The target is a VapC-family toxin from a bacterial type II toxin-antitoxin system; toxins of this family are typically ribonucleases held in check by a partner antitoxin.

Target sequence: MNKGMLVDSDVLIDFLRGEEKAVSLFRRMQDSIVFSAISVAEIYAGTRGENEETEVNRLFSTFTVFPVTGEVARKAGEWIRKYRASHSMEIPDALIGATCLVNKLELVTLNTKHYPMFPGLKPPYTKLGMKHGS

The binder is a 91-residue miniprotein whose second and third helices do most of the work at the interface.

Starting design: MKKKKEKKKKAIEIAKELISALKNEDEDDEEVFEKYREFNKENPDFIFYMARLIVLYLNFREKRKNSIDEEELDELDEKFDEALKEIEEEE

In silico complex, binder last:
Amino acid sequence: MNKGMLVDSDVLIDFLRGEEKAVSLFRRMQDSIVFSAISVAEIYAGTRGENEETEVNRLFSTFTVFPVTGEVARKAGEWIRKYRASHSMEIPDALIGATCLVNKLELVTLNTKHYPMFPGLKPPYTKLGMKHGS
Amino acid sequence: MKKKKEKKKKAIEIAKELISALKNEDEDDEEVFEKYREFNKENPDFIFYMARLIVLYLNFREKRKNSIDEEELDELDEKFDEALKEIEEEE
């Protein structure tokens, strides 16, 4: 696990919905996929009962999930301060980015504008006509 | 009897179809993935269960591609069947 690909919540949600491009990405990345504890929190926040919580726990148990350490938190704070005026950087994105930096992971995300600290970052695929859930 | 048990059985059958297609080198992989997408639309409360089965399939698919020995393939197929049974038999 020296060189993992940290999959952001937006790509994980697409995978959970069965979106073809996200499923294809998971197929190609195989054992390289890792997640942030931030994504675990975001998915758990959307669960609707004990059965879903149990299944989410079982799903994440098959992956490496990186914690938010003091070092990650400090780095995220530095980036929020640096990019506050220009990018309205939010704590979850900063923490995800910092996790990638501290642990030498590649970031996989559709929201590349949220990660100005990673120049040249490109999304793994594009989506036409995005729909937001109610 | 339980719609929950029936939905789990349907999800397991989709995973079995994916493996069967892989073993037969069938070109209709996309047709089985359409069943996966339909299942998730019809059964939103089972999306995570289905995702676990798909992750299991993807891991097995990769291991199968790296095997060239029939004995290794038989062992992999047996391990997959065991894993699938364990997931189906969970609480």

Everything reported here, structures and outcomes alike, comes from computation; nothing has been measured in the laboratory.

In the starting model, the binder's helix 3 lies over a largely hydrophobic patch of the target. Phe48 is at its center, packing on the target's Leu16, Ile43, Glu52, Glu55 and Val56. Around it, the binder's Ile47 meets Leu16, Ile54 and Val55 meet Phe15, and Leu58 meets Phe26 and Arg27. Charged pairs frame this core: the binder's Arg52 with the target's Glu55, Glu90 with Arg58, and Asp29 with Arg27. Helix 2 runs along the target's Phe15 to Val23, where the binder's Tyr36 and Asn40 hydrogen-bond to the target's backbone and Phe33 packs on Val23. One detail looks awkward: the binder's Glu30 sits near the target's Glu20, two negative charges close together.

Each step below changes the template, meaning the best design so far.

### Step 1: F48Q/Y49R

F48Q/Y49R replaces two neighboring aromatic residues on helix 3 with polar ones, and the pair is predicted to be severely damaging. The template stays as it is. Before the change, Phe48 fills the pocket formed by the target's Leu16, Ile43, Glu52, Glu55 and Val56, while Tyr49 packs on Glu55. Afterwards the model offers no reliable placement, so there are no new contacts to read. A likely reason is that polar Gln48 is a poor replacement for a large hydrophobic ring among Leu16, Ile43 and Val56, though the pair doesn't show how much each mutation contributes.

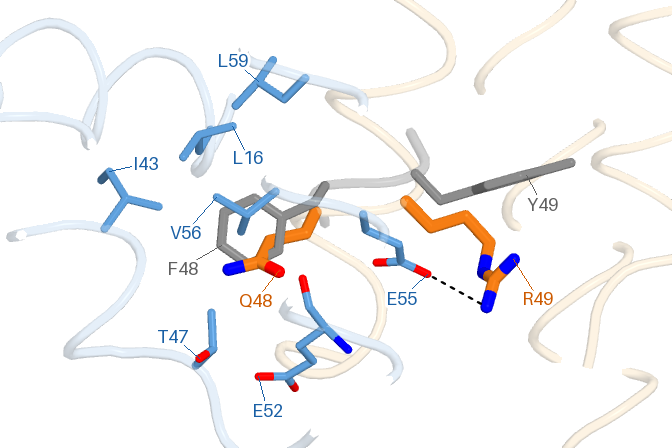
Close-up of F48Q/Y49R, with the old side chains in gray, the new ones in orange and target residues including Leu16, Ile43, Glu55 and Val56 in blue. Throughout, dashed lines are the polar contacts of just the one model drawn; only those that persist from model to model count as bonds in the text.

### Step 2: F48I/A51I

F48I/A51I puts isoleucine at two helix 3 positions one turn apart. Computed binding goes down sharply, and the template is again kept. Phe48 has the central role described above, and Ala51 is a small residue packing on the target's Leu59. The variant's position on the target can't be modelled with confidence. Ile48 is still hydrophobic, so greasiness alone may not be enough at this position; the loss of the ring's size, the added bulk at 51, or both could be responsible.

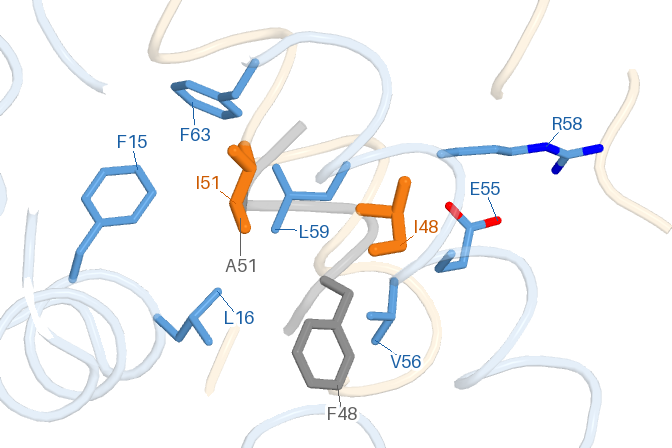
Close-up of F48I/A51I, laid onto the earlier design's pose, near the target's Leu16, Val56, Leu59 and Phe63.

### Step 3: L22F/Y36M

L22F/Y36M changes one residue on helix 1 and one on helix 2. Predicted affinity increases, and the double mutant becomes the new template. Residue 22 has no steady contact with the target either before or after. At position 36, Tyr hydrogen-bonds to the backbone of the target's Phe15 and packs on Gly18 and Val23; Met36 gives up that hydrogen bond and packs on Phe15, Leu16 and Gly18. Flexible, hydrophobic Met plausibly suits the Phe15 and Leu16 surface, but the two mutations arrive together, so the gain can't be assigned to either.

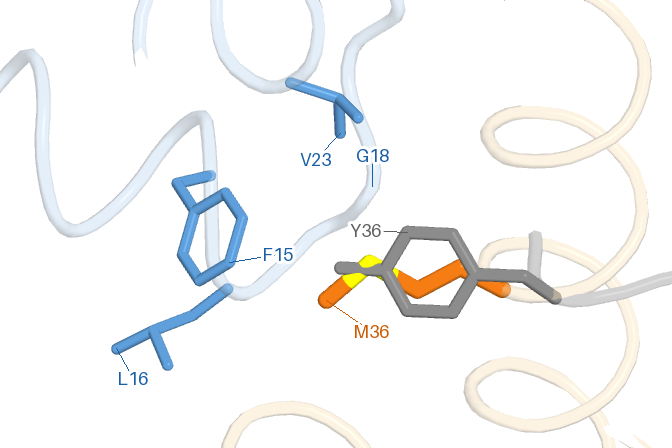
Close-up of Y36M beside the target's Phe15, Leu16, Gly18 and Val23.

### Step 4: F33G

F33G, on helix 2, removes an entire aromatic side chain. This single mutation is expected to help a great deal, and it joins the template. In the template's model, Phe33 packs on the target's Glu20. Gly33 makes only slight contact with Gly18 and Val23, while the binder's neighboring Glu30 now packs on Glu20. The gain therefore comes with less contact at position 33, not more. One inference is that a large hydrophobic ring is poorly matched to a charged glutamate, so losing it costs little and may relieve crowding.

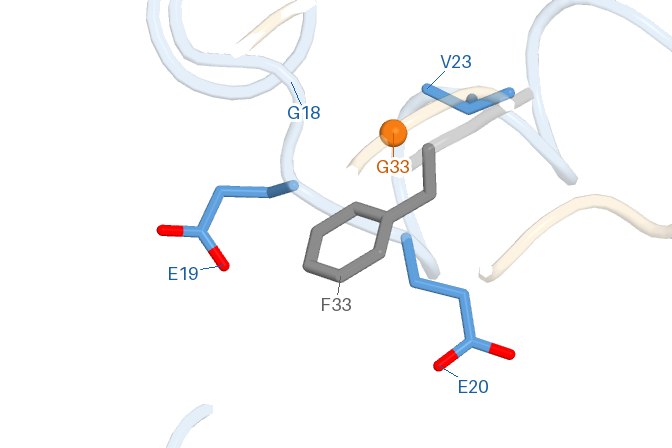
Close-up of F33G near the target's Gly18, Glu19, Glu20 and Val23.

### Step 5: Y49W

Y49W exchanges one aromatic residue for a larger one on helix 3. Predicted binding is greatly reduced, so the template keeps Tyr49. There, Tyr packs on the target's Glu55; Trp49 has no lasting contact with the target. The effects spread, too: the binder's Lys4 loses its hydrogen bond to Asn51, Val55 trades Phe15 for Thr62, and Leu58 trades Val23 for Gln30. Trp's extra bulk probably doesn't fit here, and because the mutation is tested alone, the predicted loss belongs to it.

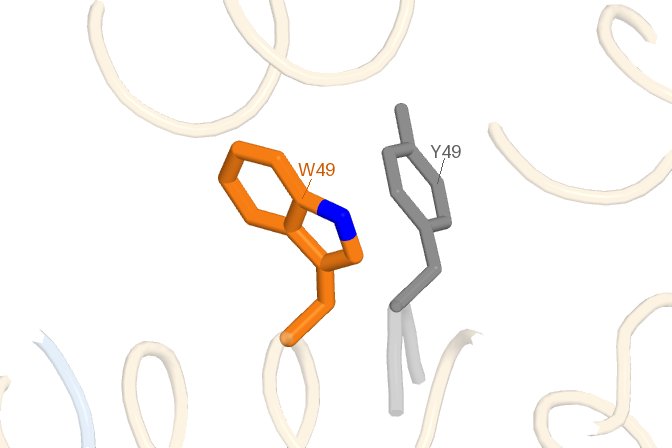
Close-up of Y49W, with the old binder laid onto the new pose and no target residue near enough to be drawn.

### Step 6: E91Q

E91Q neutralizes the binder's last residue, in the tail after helix 3. Predicted binding is essentially unchanged, and the template stays the same. Glu91 makes only marginal contact with the target's Arg58, whereas Gln91 forms a hydrogen bond to Glu55. A new hydrogen bond might be expected to count for more, but losing a negative charge near Arg58 may offset it.

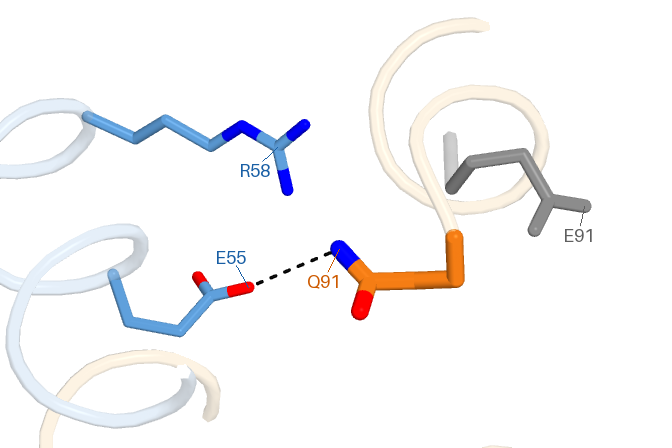
Close-up of E91Q beside the target's Glu55 and Arg58.

### Step 7: A51V/E90W

A51V/E90W enlarges a small helix 3 residue and replaces a charged tail residue with an aromatic one. The combination is predicted to be highly damaging, and the template is unchanged. Ala51 lightly touches the target's Phe15, Leu16 and Leu59. Glu90 forms a salt bridge with Arg58, although it also lies near the like-charged Glu55. No dependable pose emerges for the variant. Trp90 can't replace the charge that pairs with Arg58, which probably hurts, but added bulk at position 51 may matter as well.

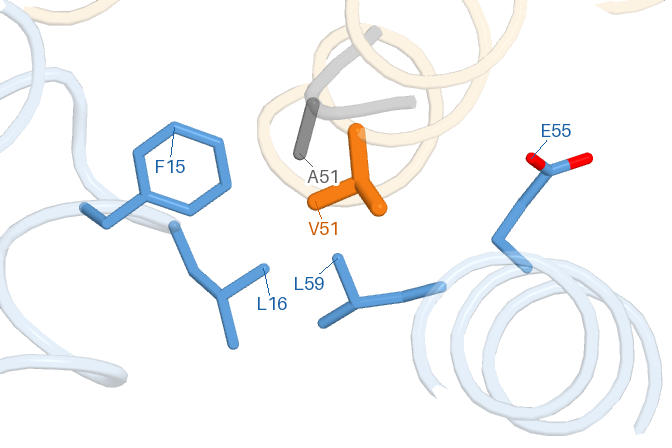
Close-up of A51V near the target's Phe15, Leu16, Glu55 and Leu59.

### Step 8: P44F/I54L/R61D/E90K

P44F/I54L/R61D/E90K spreads four mutations over the loop before helix 3, the helix itself and the tail. Computed binding goes down by a wide margin, leaving the template in place. In that template, Pro44 makes a backbone hydrogen bond to the target's Arg48, Ile54 packs on Phe15, Arg61 packs on Arg27 despite their like charges, and Glu90 pairs with Arg58. The variant's placement is too uncertain to interpret. E90K sets a positive charge where a negative one had met Arg58, a likely source of harm, but four simultaneous changes can't be separated.

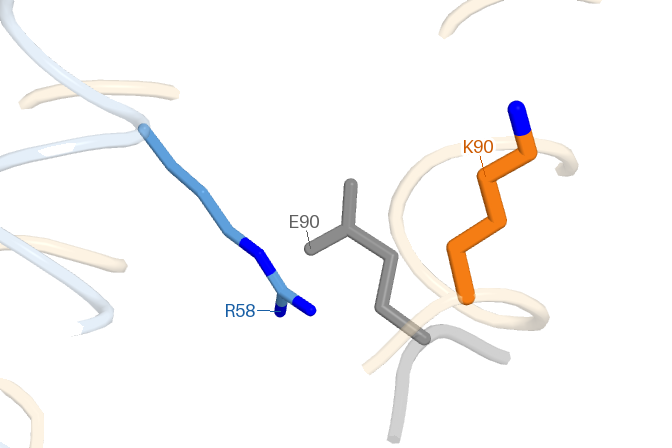
Close-up of E90K beside the target's Arg58.

### Step 9: P44F/D45E

P44F/D45E alters two adjacent residues in the loop leading into helix 3. It is expected to hurt badly, and the template remains. Pro44 and Asp45 make backbone hydrogen bonds to the target's Arg48 and Asn51. In the variant, Phe44 only grazes Glu52, Glu45 has no stable contact, and the whole binder shifts. Phe22 gains contacts with Phe15, Phe26 and Arg27, but Lys4 loses its hydrogen bond to Asn51, Phe48 its packing on Glu52, and Arg52 its salt bridge with Glu55. The new contacts apparently don't make up for those losses. Which of the two mutations causes the shift is unclear.

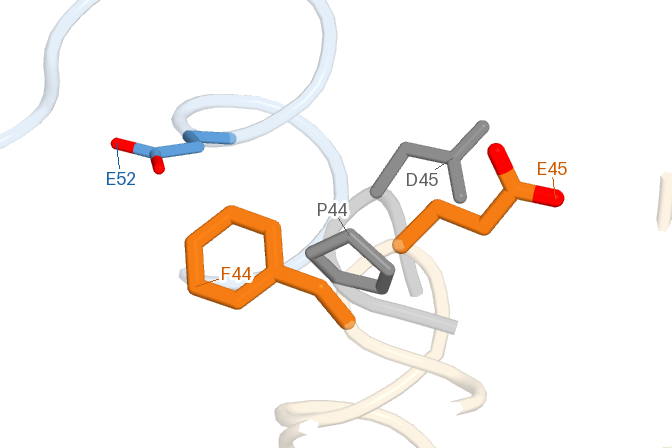
Close-up of P44F/D45E, with the old binder laid onto the new pose, near the target's Glu52.

### Step 10: M36S/I47W

M36S/I47W shrinks a helix 2 residue and enlarges one at the start of helix 3. Predicted affinity decreases strongly, and the template holds. Met36 packs on the target's Phe15 and Gly18, and Ile47 on Leu16. The model finds no convincing arrangement for the variant. Ser36 is small and polar, so it can offer little to Phe15, while Trp47 may be too large beside Leu16; either or both could explain the result.

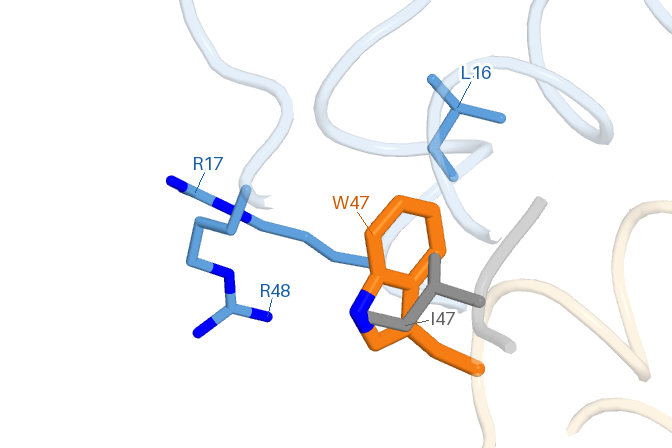
Close-up of I47W near the target's Leu16, Arg17 and Arg48.

### Step 11: D45T

D45T revisits the loop before helix 3 with a single mutation. It is predicted to be very damaging, so Asp45 stays in the template. Asp45's backbone hydrogen bond to the target's Asn51 disappears, and Thr45 has only faint contact with Arg48 and Glu52. Elsewhere, Lys4 loses its hydrogen bond to Asn51 and Leu58 its packing on Val23. Since the lost bond at 45 belongs to the backbone, the side chain probably matters indirectly, by helping the loop hold its shape.

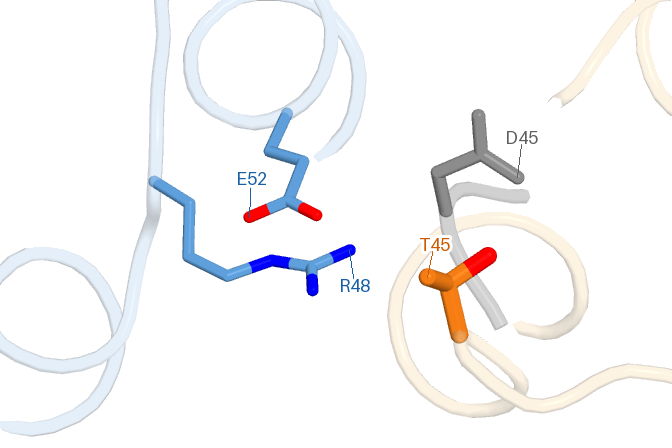
Close-up of D45T beside the target's Arg48 and Glu52.

### Step 12: E30K/R37K/N40S/N59K

E30K/R37K/N40S/N59K makes three changes on helix 2 and one on helix 3. Together they are predicted to be advantageous, and all four enter the template. Lys30 still packs on the target's Glu20, but opposite charges now replace like ones. Lys37 gives up Arg37's hydrogen bond to the backbone of Gly18 and gains a salt bridge with Glu19, along with packing on Arg17. Ser40 loses Asn40's hydrogen bond to the backbone of Leu16 and touches that residue only lightly. Lys59 forms a salt bridge with Asp31, where Asn59 had made little contact, and Leu58 gains a backbone hydrogen bond to Gln30. Better charge matching is the likely theme, though no single mutation can claim the gain.

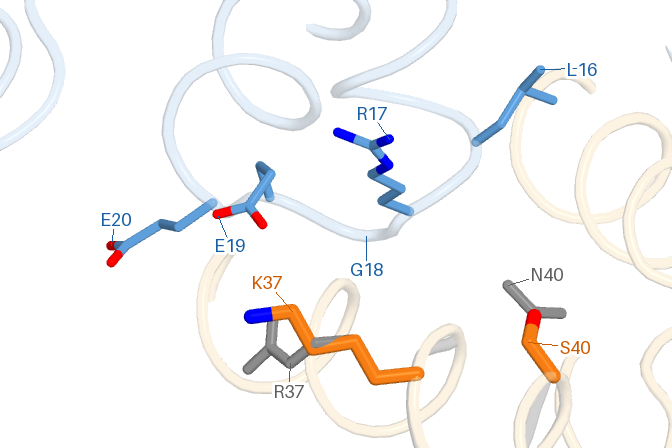
Close-up of R37K and N40S near the target's Leu16, Arg17, Gly18, Glu19 and Glu20.

### Step 13: E34A/F46E

E34A/F46E removes one negative charge from helix 2 and adds one in the loop before helix 3. Predicted binding is plainly reduced, and the template is retained. Residue 34 brushes the target's Gly18 in both versions. At 46, Phe's packing on Asn51 gives way to a hydrogen bond from Glu. The binder's Lys8 also gains a salt bridge with Glu55, while Leu58 loses its backbone hydrogen bond to Gln30. On balance the contacts don't clearly account for the decline.

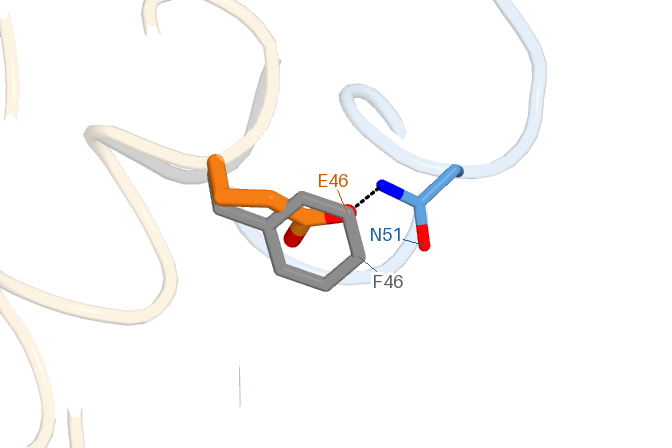
Close-up of F46E beside the target's Asn51.

### Step 14: K30M/I47V/Y49H/L58I

K30M/I47V/Y49H/L58I makes one change on helix 2 and three on helix 3. Computed binding drops steeply, and the template carries on unaltered. Lys30 packs on the target's Glu20, Ile47 on Leu16, Tyr49 on Glu55, and Leu58 on Val23, Phe26 and Arg27. The variant can't be placed reliably. Met30 gives up a positive charge facing Glu20, a plausible cost, but any of the other three mutations could weigh as much or more.

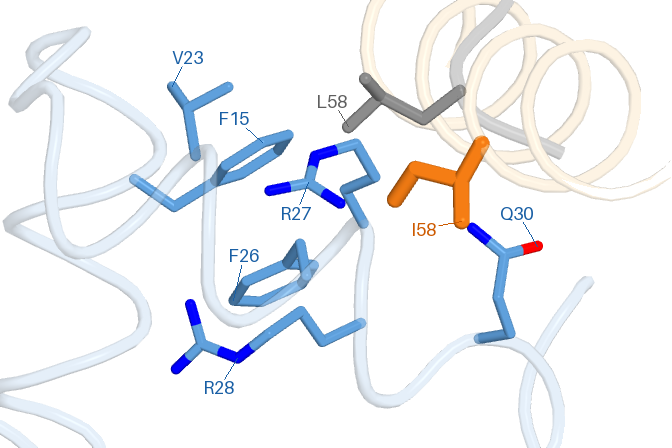
Close-up of L58I, laid onto the earlier design's pose, near the target's Val23, Phe26, Arg27 and Gln30.

### Step 15: I47M/L58Y

I47M/L58Y alters two hydrophobic contact residues on helix 3. The pair is expected to hurt severely, so neither is adopted. Met47 still packs on the target's Leu16. Tyr58 keeps Val23, Arg27 and the backbone hydrogen bond to Gln30, but loses Phe26. Nearby, the binder's Glu62 loses both its packing on Arg27 and its salt bridge with it, while Asp45 comes close to the like-charged Glu52. The broken salt bridge may contribute to the predicted loss, even though most direct contacts at the mutated positions survive.

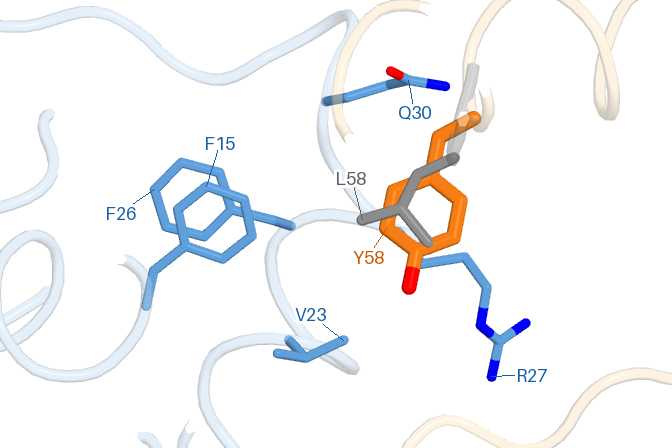
Close-up of L58Y beside the target's Phe15, Val23, Phe26, Arg27 and Gln30.

### Step 16: S40F

S40F places a large aromatic residue on helix 2. By itself it is predicted to be strongly damaging, and Ser40 remains in the template. Ser40 scarcely meets the target's Leu16, whereas Phe40 packs on both Leu16 and Arg17, and Glu91 gains a backbone hydrogen bond to Arg58. These contacts don't explain the result: the variant touches more of the target and still fares far worse.

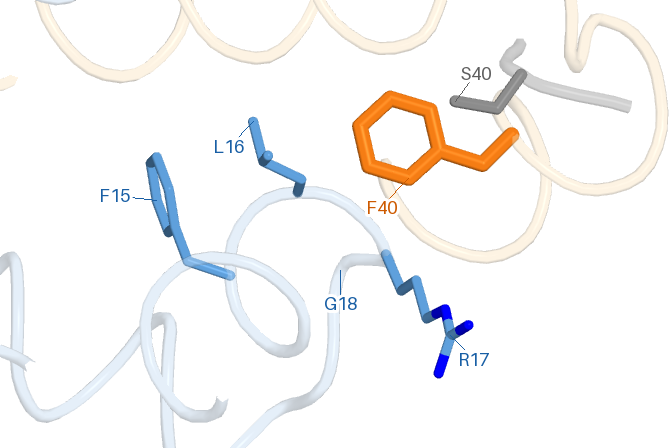
Close-up of S40F near the target's Phe15, Leu16, Arg17 and Gly18.

### Step 17: V32Y

V32Y swaps a small hydrophobic residue on helix 2 for a large aromatic one with a hydroxyl group. Predicted affinity falls heavily, and the template keeps Val32, which packs on the target's Val23. With Tyr32, the model gives no pose worth interpreting. The likeliest reading is that the site beside Val23 has little room for a bigger, more polar side chain.

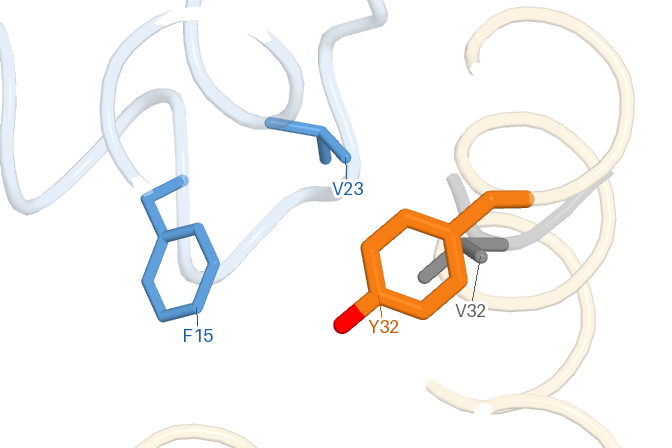
Close-up of V32Y beside the target's Phe15 and Val23.

### The best design

The best design is the template formed at step 12. It differs from the starting design by L22F, E30K, F33G, Y36M, R37K, N40S and N59K, and its predicted binding is far better than the start's.

Final design: MKKKKEKKKKAIEIAKELISAFKNEDEDDKEVGEKMKEFSKENPDFIFYMARLIVLYLKFREKRKNSIDEEELDELDEKFDEALKEIEEEE

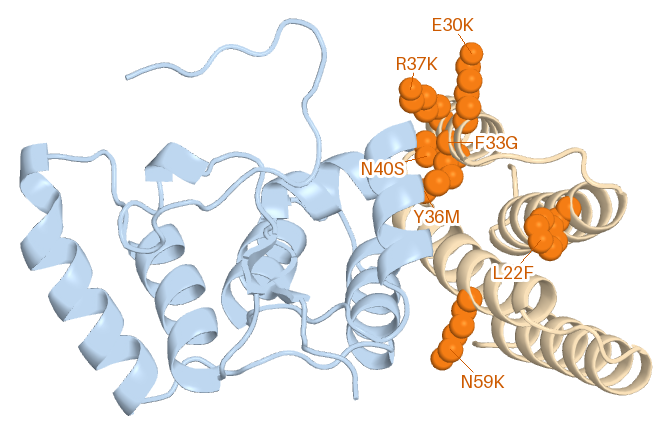
The whole final complex, with the target in pale blue, the binder in pale orange and the side chains that differ from the start as orange spheres.

### What this target wants from a binder

The predictions favor a hydrophobic core on helix 3 set against the target's Phe15, Leu16, Val23, Phe26 and Val56. Phe48 is its center, and neither a polar nor a smaller hydrophobic replacement is tolerated, though both were tried in pairs. Ile47 and Leu58 are best left alone, since every variant containing a change at either does far worse, always alongside other mutations. Position 51 appears to need a small residue, with the same caution. Tyr49 is on firmer ground, because Trp fails there on its own.

Helix 2 calls for restraint. Gly33 is strongly favored over Phe, Val32 over Tyr, and Ser40 over Phe, each in a single-mutation test. Met36 seems to suit Phe15 and Leu16, but it was never tested alone.

Charge should complement the target's. Lysines at 30, 37 and 59 face its Glu20, Glu19 and Asp31, and they improve the prediction as part of a group. Glu90 pairs with Arg58, and both variants that replace it fare far worse, again in combinations. In the loop before helix 3, Asp45 should stay: Thr alone is enough to spoil the prediction.

What to avoid, then, is added bulk on helix 2 or at position 49, polar residues in the hydrophobic core, and like charges facing each other. Nor is extra contact a reliable guide: F33G gains while touching less, and S40F loses while touching more.